The target was rhamnose mutarotase from Dikarya.

Target sequence: MTDHQKNTSTPSREAKRVCQVITIKAKYLDEYKQIHANAWPGVLDGLRRSHIIDFSIHFMPSPPYPATPQSTKHAGGGERDADPIAGLLITTFEYLGDDLEGDMARLAEDEETRRWWKLTDGMQKSLIEGATGSQDGPWWYECEEVFRME

Starting nanobody, numbered sequentially along the chain: QVQLVETGGGLVQPGGSLRLSCTASGFTFKISLMNWVRQAPGKGLEWLSGISRSGGNTYYADSVKGRFTISRDNAKNTLYLQMNSLQPDDTAVYFCAKSRFLFPFSTFGLDRLDYWGQGTQVTVSS

Predicted structure:
Amino acid sequence: MTDHQKNTSTPSREAKRVCQVITIKAKYLDEYKQIHANAWPGVLDGLRRSHIIDFSIHFMPSPPYPATPQSTKHAGGGERDADPIAGLLITTFEYLGDDLEGDMARLAEDEETRRWWKLTDGMQKSLIEGATGSQDGPWWYECEEVFRME
Amino acid sequence: QVQLVETGGGLVQPGGSLRLSCTASGFTFKISLMNWVRQAPGKGLEWLSGISRSGGNTYYADSVKGRFTISRDNAKNTLYLQMNSLQPDDTAVYFCAKSRFLFPFSTFGLDRLDYWGQGTQVTVSS
């Protein structure tokens, strides 16, 4: 009787939809794209076992508004600043499971998933002040859903 | 079932201190991001503080930064909030809350919470 707010039923509504953002370091943008073209099968299997579908990552160049025509470009490809930011990564996915806690707990203990996210953490920089990596969290910033049409 | 039970509330004079505890069960506490939120009389919920899985990183709303300290003991499945320099405006029901997602998708904030307990009353008055 100390807790009447326990979730006694899962809503039978539409799948939970997630949209999250993080920044990507400029020197890792090409590598980031390449490793996702060849994502590890074990990582993909982990997501599938967790009932995650329609997982996509989009890239938005920084700034989020049109750059001036005179934007500076590196002539030789050298680094000008330590870890300059190329832009935003925008991840969306849907969760279709009925045991979110169980699914996420199992995913968090999957060794190939942990190795993958340790690798990608090094390419990213969180928008959350003081964040240190995905394995301790938080890491990705979750966007508010302001509209959905089924 | 997820259970979060807050304790340690009470009546305290301005400038006083309290330590809140939250005992968790029904989920894997040590891999969850945890939060404290409050609701003052006649007001909406206010997010106060969050803590990483290990407890190594802590986060605070500007209204409580420097006065409140969040901590956790993963061996005891317990979350804590040390509240110092309490003022009448801190009078509220205080809730401990679990973030909606786990590693690496979990984060802090009011609209990102799966579950919270029934709360514990903190009253600051002379």
């Amino acid at each position: 009787m100390t807790d009447h707010q326990k979730n006694t039923s899962t809503p039978s509504r539409e799948a939970k939809r997630v949209c999250q953002v993080i920044t990507i370091k400029a020197k890792y943008l090409d590598e980031y794209k390449q490793i996702h073209a060849n994502a590890w099968p074990g990582v993909l299997d982990g997501l599938r076992r967790s009932h995650i579908i329609d997982f996509s990552i989009h890239f938005m160049p920084s700034p989020p508004y049109p750059a001036t025509p005179q934007s500076t470009k590196h002539a030789g490809g050298g680094e000008r600043d330590a870890d300059p930011i190329a832009g935003l990564l925008i991840t969306t996915f849907e969760y279709l499971g009925d045991d979110l806690e169980g699914d996420m707990a199992r995913l968090a203990e999957d060794e190939e998933t942990r190795r993958w996210w340790k690798l990608t953490d090094g390419m990213q920089k969180s928008l959350i002040e003081g964040a240190t990596g995905s394995q301790d969290g938080p890491w990705w910033y979750e966007c508010e859903e302001v509209f959905r049409m089924e | 079932q997820v259970q979060l039970v807050e304790t340690g509330g009470g009546l305290v004079q301005p400038g006083g201190s309290l330590r809140l505890s939250c005992t968790a069960s029904g989920f894997t506490f040590k891999i969850s991001l945890m939060n404290w939120v409050r609701q003052a009389p006649g007001k909406g919920l206010e997010w106060l503080s969050g803590i990483s899985r290990s407890g190594g990183n802590t986060y605070y709303a500007d209204s409580v930064k420097g006065r409140f300290t969040i901590s956790r003991d993963n061996a005891k499945n317990t979350l804590y909030l040390q509240m110092n320099s309490l003022q009448p405006d801190d009078t509220a029901v205080y809730f401990c809350a679990k973030s909606r997602f786990l590693f690496p998708f979990s984060t802090f904030g009011l609209d990102r919470l799966d579950y919270w307990g029934q709360g514990t009353q903190v009253t600051v008055s002379s």

All structures and binding outcomes here were computed rather than measured.

## Candidate 1: position 103

For phenylalanine 103 to lysine, in the binder's CDR3 loop, predicted binding was far lower. The phenylalanine ring had rested against the target's Ala108, Trp117 and Gln135, and with lysine no reliable complex emerged. A charged, flexible side chain probably suited this largely nonpolar patch poorly. The starting nanobody remained the working design.

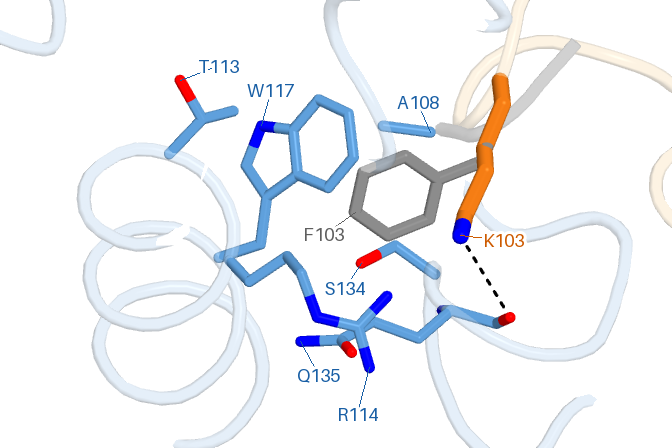
Binder phenylalanine 103 (gray) to lysine (orange), with target residues including Ala108, Trp117 and Gln135 in blue. Only one of the repeated predictions is pictured each time, with dashes for its possible hydrogen bonds; the description keeps to bonds found in a majority of the models.

## Candidate 2: positions 27 and 54

Given phenylalanine 27 to arginine in CDR1 and serine 54 to proline in CDR2, the nanobody was expected to bind much worse. Its Phe27 had only grazed target Glu101, but Ser54 had hydrogen-bonded to target Asp136 through both backbone and side chain. The mutant could not be placed with confidence. Proline lacks both the backbone NH and the hydroxyl, making it the likelier cause, though neither mutation was tested alone.

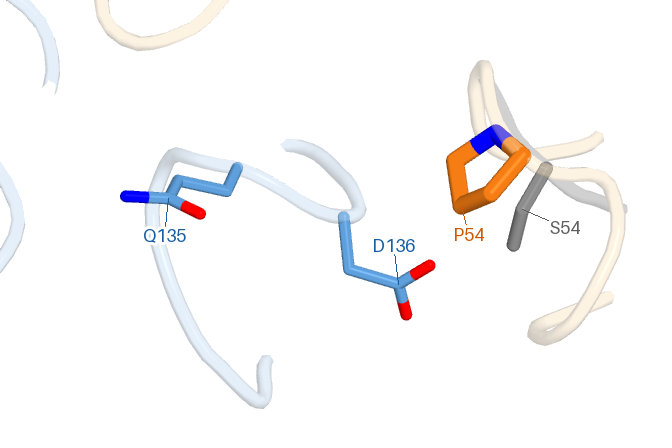
Binder serine 54 to proline, beside target Gln135 and Asp136.

## Candidate 3: position 101

The short version for phenylalanine 101 to asparagine in CDR3: much better predicted binding. The phenylalanine had hardly reached target Leu100, whereas asparagine settled against target Met104. The binder also shifted, bringing its Phe27 against target Glu101 and its Ile31 against target Ala108. Removing a bulky, underused ring may have let it sit better along these helical residues. This became the working design.

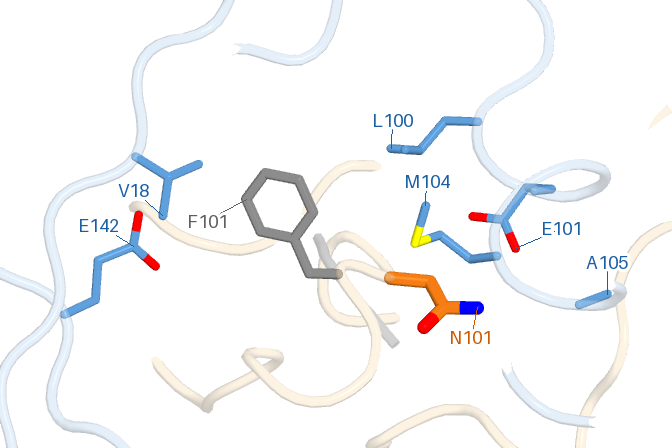
Binder phenylalanine 101 to asparagine, near target Leu100, Glu101 and Met104.

## Candidate 4: position 53

Computed for arginine 53 to proline in CDR2: much weaker binding. The arginine side chain had hydrogen-bonded to the target backbone at Ser134 and Gln135, while its own backbone bonded to target Asp136. Proline still touched Asp136 but made none of these bonds, and binder Asn57 lost its bond to Asp136 too. The damage to this network probably explained the drop.

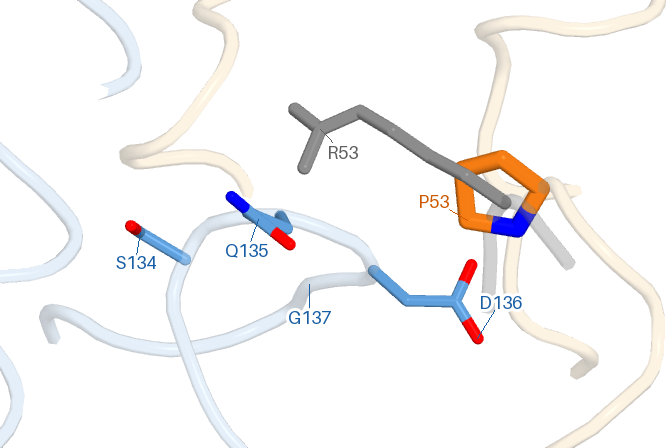
Binder arginine 53 to proline, with target Ser134, Gln135 and Asp136.

## Candidate 5: position 112

Following arginine 112 to asparagine in CDR3, predicted binding was essentially unaltered. Arginine had formed a salt bridge with target Glu142 and a hydrogen bond to its backbone, while the shorter asparagine scarcely reached it. That pairing apparently added little on balance, perhaps because charged groups must give up water to meet. The working design kept Arg112.

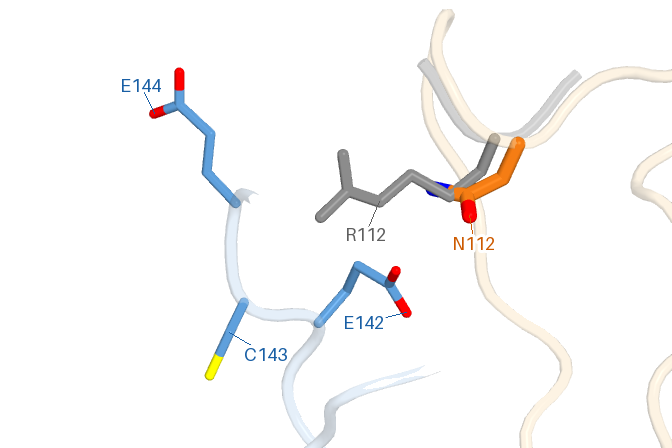
Binder arginine 112 to asparagine, near target Glu142, Cys143 and Glu144.

## Candidate 6: position 33

Our model estimated that leucine 33 to threonine, in CDR1, sharply diminished binding. Leucine had lain against the target's Gly137 and Pro138, and the mutant had no dependable binding position. Threonine is shorter and more polar, so it probably could not cover this nonpolar stretch of loop.

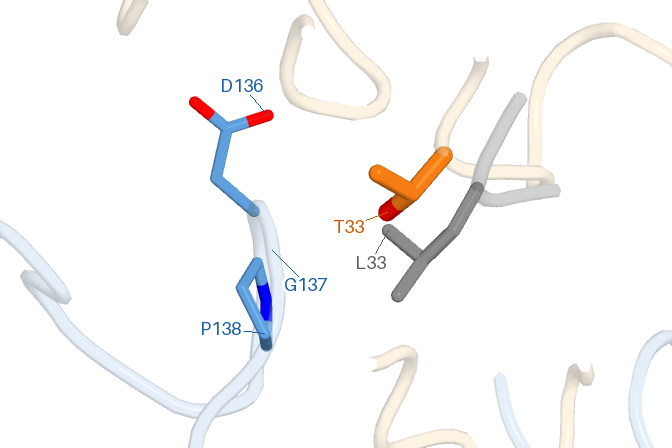
Binder leucine 33 to threonine, beside target Asp136, Gly137 and Pro138.

## Candidate 7: positions 56 and 104

For glycine 56 to glutamate in CDR2 with proline 104 to valine in CDR3, predicted binding was higher. The glycine had brushed target Asp136, and glutamate found no lasting partner. Valine kept proline's contacts with target Trp117 and Ser134. Elsewhere, binder Tyr59 reached target Ile128, and binder Phe103 traded target Gln135 for Thr113. Replacing a rigid proline may have let CDR3 settle, but the contacts did not show which mutation helped. Both entered the working design.

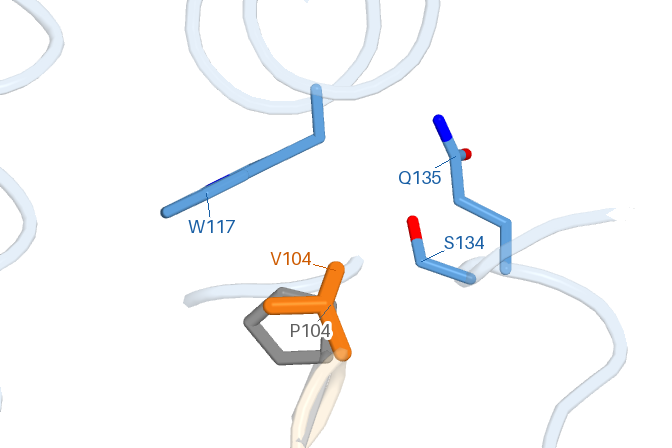
Binder proline 104 to valine, with target Trp117, Ser134 and Gln135.

## Candidate 8: positions 52 and 57

Given serine 52 to glutamate and asparagine 57 to histidine, both in CDR2, the nanobody was expected to bind far worse. Both original residues had hydrogen-bonded to target Asp136, and the asparagine also to target Thr132. The replacements touched the target without making those bonds, and glutamate put a negative charge beside Asp136. Repulsion and lost bonds probably both contributed.

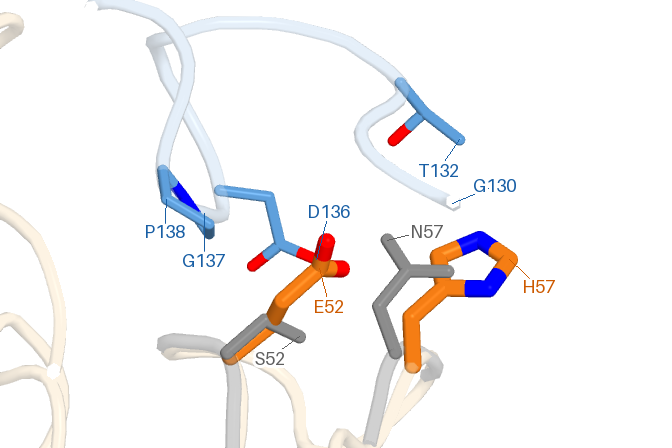
Binder serine 52 to glutamate and asparagine 57 to histidine, near target Thr132, Asp136 and Gly137.

## Candidate 9: positions 33 and 108

The short version for leucine 33 to glutamine in CDR1 with phenylalanine 108 to glutamine in CDR3: much worse predicted binding. Both original side chains had leaned on target Pro138, and the leucine also on Gly137. No convincing complex formed afterward. Polar amides were presumably poor partners for the proline ring, although the two mutations' effects could not be separated.

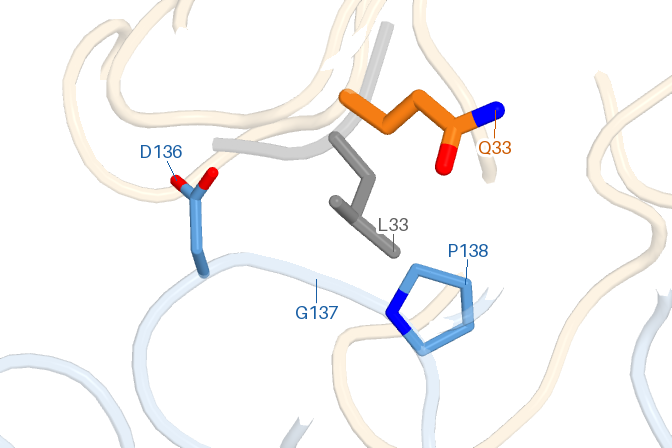
Binder leucine 33 to glutamine, beside target Gly137 and Pro138.

## Candidate 10: position 105

Computed for phenylalanine 105 to leucine in CDR3: far weaker binding. Phenylalanine had nestled among the target's Gln20, Phe55, Thr91, Phe93, Trp117 and Trp140, with a backbone hydrogen bond to Gln20. Leucine lost that bond and reached only Gln20 and Trp140. Being hydrophobic was apparently not enough, as this aromatic pocket seemed to need a large, flat ring.

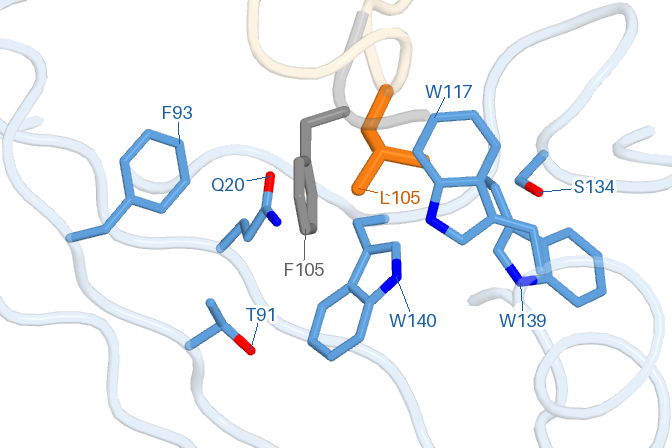
Binder phenylalanine 105 to leucine, among target Gln20, Phe93, Trp117 and Trp140.

## Candidate 11: positions 52 and 112

Following serine 52 to glycine in CDR2 and arginine 112 to leucine in CDR3, predicted binding was greatly reduced. The serine had hydrogen-bonded to target Asp136 and the arginine had paired with target Glu142, while the mutant's placement was uncertain. Since asparagine had been tolerated at 112, the missing serine hydroxyl was the likelier cause, though leucine may have carried its own cost.

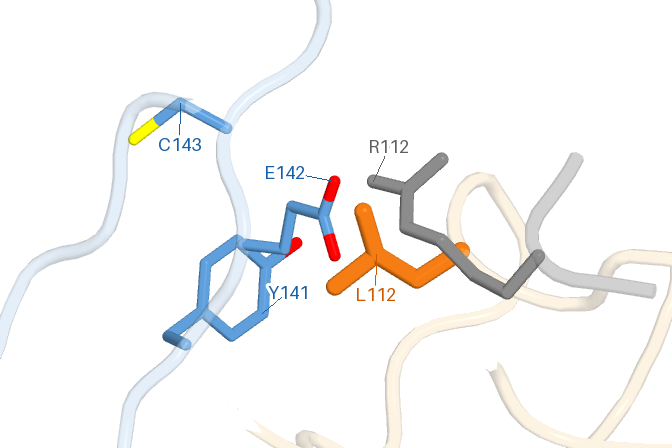
Binder arginine 112 to leucine, near target Tyr141, Glu142 and Cys143.

## Candidate 12: positions 59 and 105

Our model estimated that tyrosine 59 to lysine in CDR2, together with phenylalanine 105 to methionine in CDR3, severely diminished binding. The tyrosine had covered target Ile128 and Pro138, and the phenylalanine had filled the aromatic pocket. With flexible chains replacing both rings, no trustworthy arrangement appeared. This fit the suspected need for a ring at 105 without isolating it.

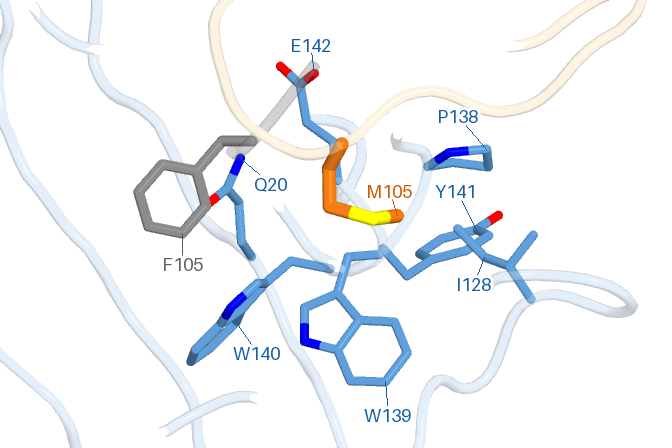
Binder phenylalanine 105 to methionine, with target Gln20, Trp139 and Trp140.

## Candidate 13: position 100

For arginine 100 to methionine in CDR3, predicted binding was higher. Arginine had made a salt bridge with target Glu142 but also sat near the positive charge of target Lys16. Methionine instead rested against target Leu100. Binder Arg112 kept its own salt bridge and moved its hydrogen bond from the backbone of target Glu142 to that of Arg17. Less repulsion and new nonpolar contact plausibly outweighed the lost charge pair, and the mutation joined the working design.

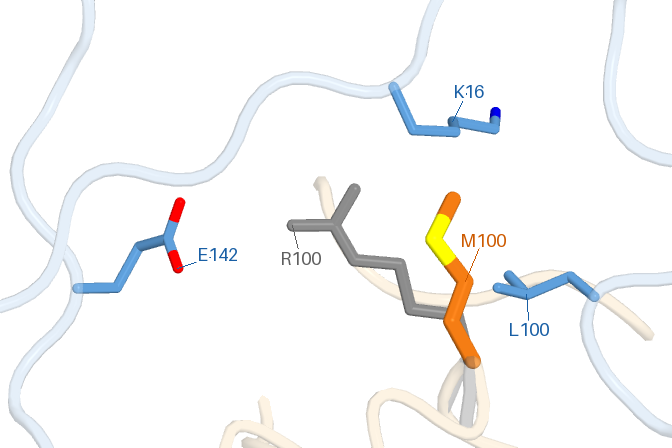
Binder arginine 100 to methionine, with target Lys16, Leu100 and Glu142.

## Candidate 14: position 107

Given threonine 107 to glycine in CDR3, the nanobody was expected to bind much worse. Threonine had only skimmed target Gln20, Pro138 and Glu142, and glycine skimmed Pro138 alone. Such faint contacts did not explain so large a loss. Glycine may have loosened the loop, which would fit binder Leu102 losing touch with target Val18.

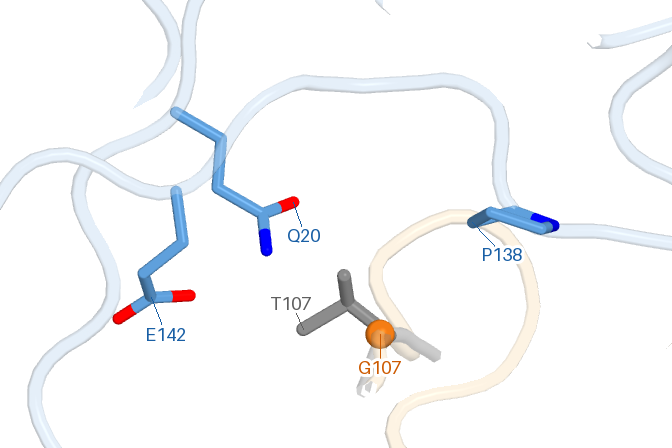
Binder threonine 107 to glycine, near target Gln20, Pro138 and Glu142.

## Candidate 15: positions 52 and 103

The short version for serine 52 to arginine in CDR2 with phenylalanine 103 to isoleucine in CDR3: far worse predicted binding. The serine had bonded to target Asp136, and the phenylalanine had spanned target Met104, Leu107, Ala108, Thr113 and Trp117. The mutant could not be positioned reliably. Arginine may have been too bulky despite its complementary charge, isoleucine too small, or both.

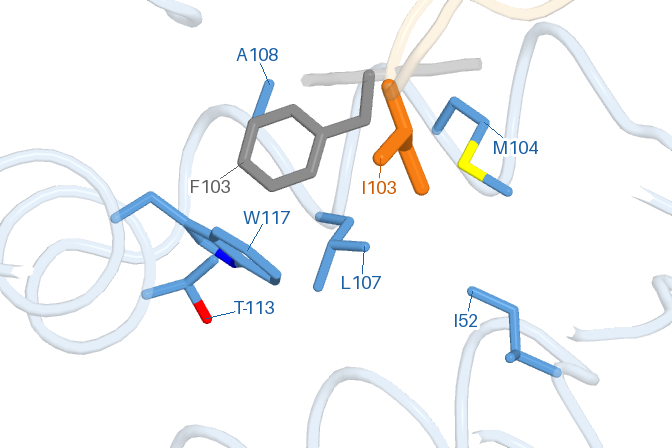
Binder phenylalanine 103 to isoleucine, overlaid on the earlier design's pose, with target Met104, Leu107, Ala108, Thr113 and Trp117.

## Candidate 16: positions 59 and 102

Computed for tyrosine 59 to phenylalanine in CDR2 with leucine 102 to glutamine in CDR3: weaker binding. Phenylalanine kept tyrosine's contacts with target Ile128 and Pro138 and added Gly130 and Ala131. The leucine had pressed against target Val18 and Leu100, whereas glutamine only grazed Val18 and Met104. Lost nonpolar contact at 102 seemed the likelier explanation, though the pairing left that open.

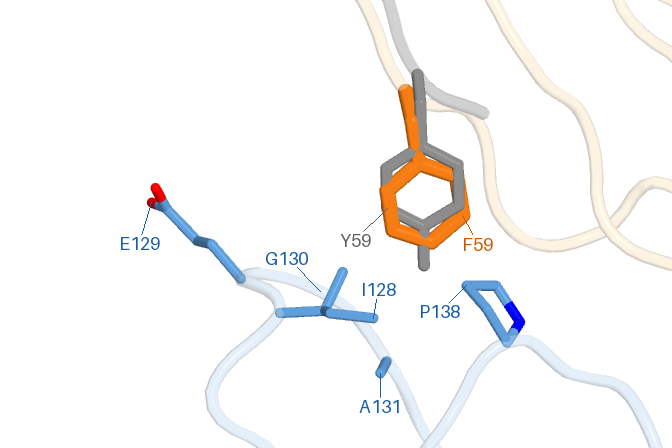
Binder tyrosine 59 to phenylalanine, with target Ile128, Gly130, Ala131 and Pro138.

## Candidate 17: alanine at 102

Following leucine 102 to alanine in CDR3, predicted binding was sharply reduced. No well-defined complex remained. Alanine's methyl group was probably too short to bridge target Val18 and Leu100 as leucine had.

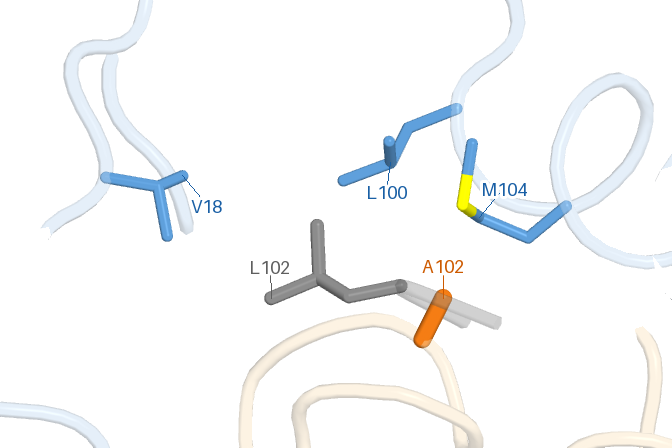
Binder leucine 102 to alanine, near target Val18, Leu100 and Met104.

## Candidate 18: valine at 102

Our model estimated that leucine 102 to valine, in CDR3, diminished binding. Valine met target Phe93 in place of Val18 and Leu100, while binder Leu33 and Tyr59 lost target Gly137 and Ile128, respectively. Alongside the glutamine and alanine results, this suggested that the site favored leucine's reach as well as its nonpolar character. The working design kept Leu102.

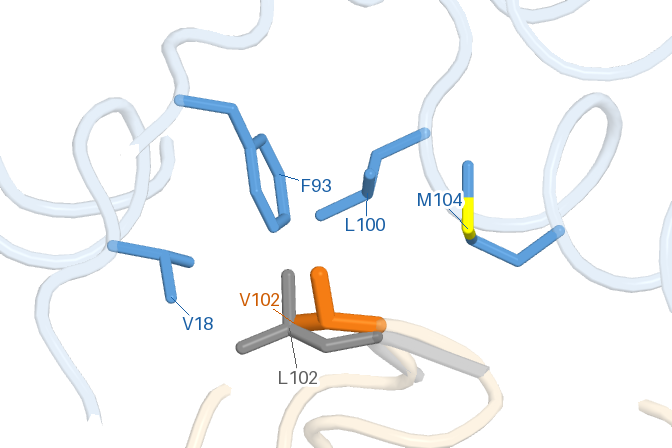
Binder leucine 102 to valine, with target Val18, Phe93 and Leu100.

## The final design

The best design overall was candidate 13, predicted to bind far better than the start and modelled with a confident interface. It carried glycine 56 to glutamate, arginine 100 to methionine, phenylalanine 101 to asparagine and proline 104 to valine.

Final sequence: QVQLVETGGGLVQPGGSLRLSCTASGFTFKISLMNWVRQAPGKGLEWLSGISRSGENTYYADSVKGRFTISRDNAKNTLYLQMNSLQPDDTAVYFCAKSMNLFVFSTFGLDRLDYWGQGTQVTVSS

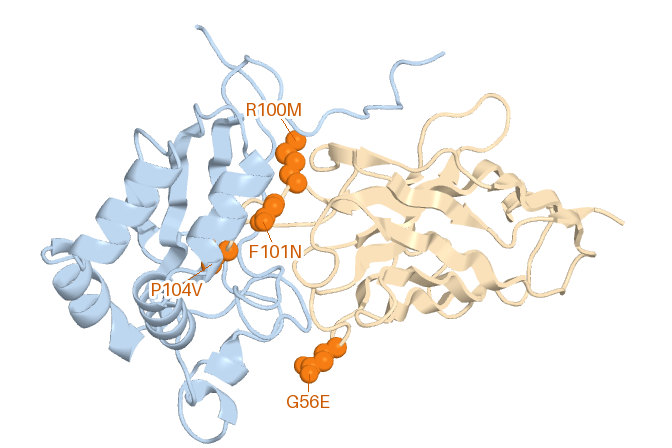
The final complex, with the target in pale blue, the binder in pale orange and side chains that differ from the start as orange spheres.

## What this target wants from a binder

The predictions favored a CDR3 with well-fitted nonpolar side chains: Phe105 in the target's aromatic pocket, Phe103 against the helical patch around target Ala108 and Trp117, and Leu102 reaching target Val18 and Leu100. Around that core, they preferred methionine to arginine at binder position 100, asparagine to phenylalanine at 101, and threonine to glycine at 107. Val104 and Glu56 were favored as a pair, while the salt bridge from Arg112 appeared dispensable.

On the target's loop from Ile128 to Pro138, the predictions favored hydrogen bonds converging on Asp136 from the binder's Ser52, Arg53, Ser54 and Asn57, flanked by nonpolar cover from its Leu33, Tyr59 and Phe108. Of these, only Arg53 and Leu33 were tested alone.

The computed results argued against smaller or more polar side chains at the nonpolar anchors, proline or added bulk in the CDR2 hydrogen-bond network, and like charges beside the target's Asp136 or Lys16.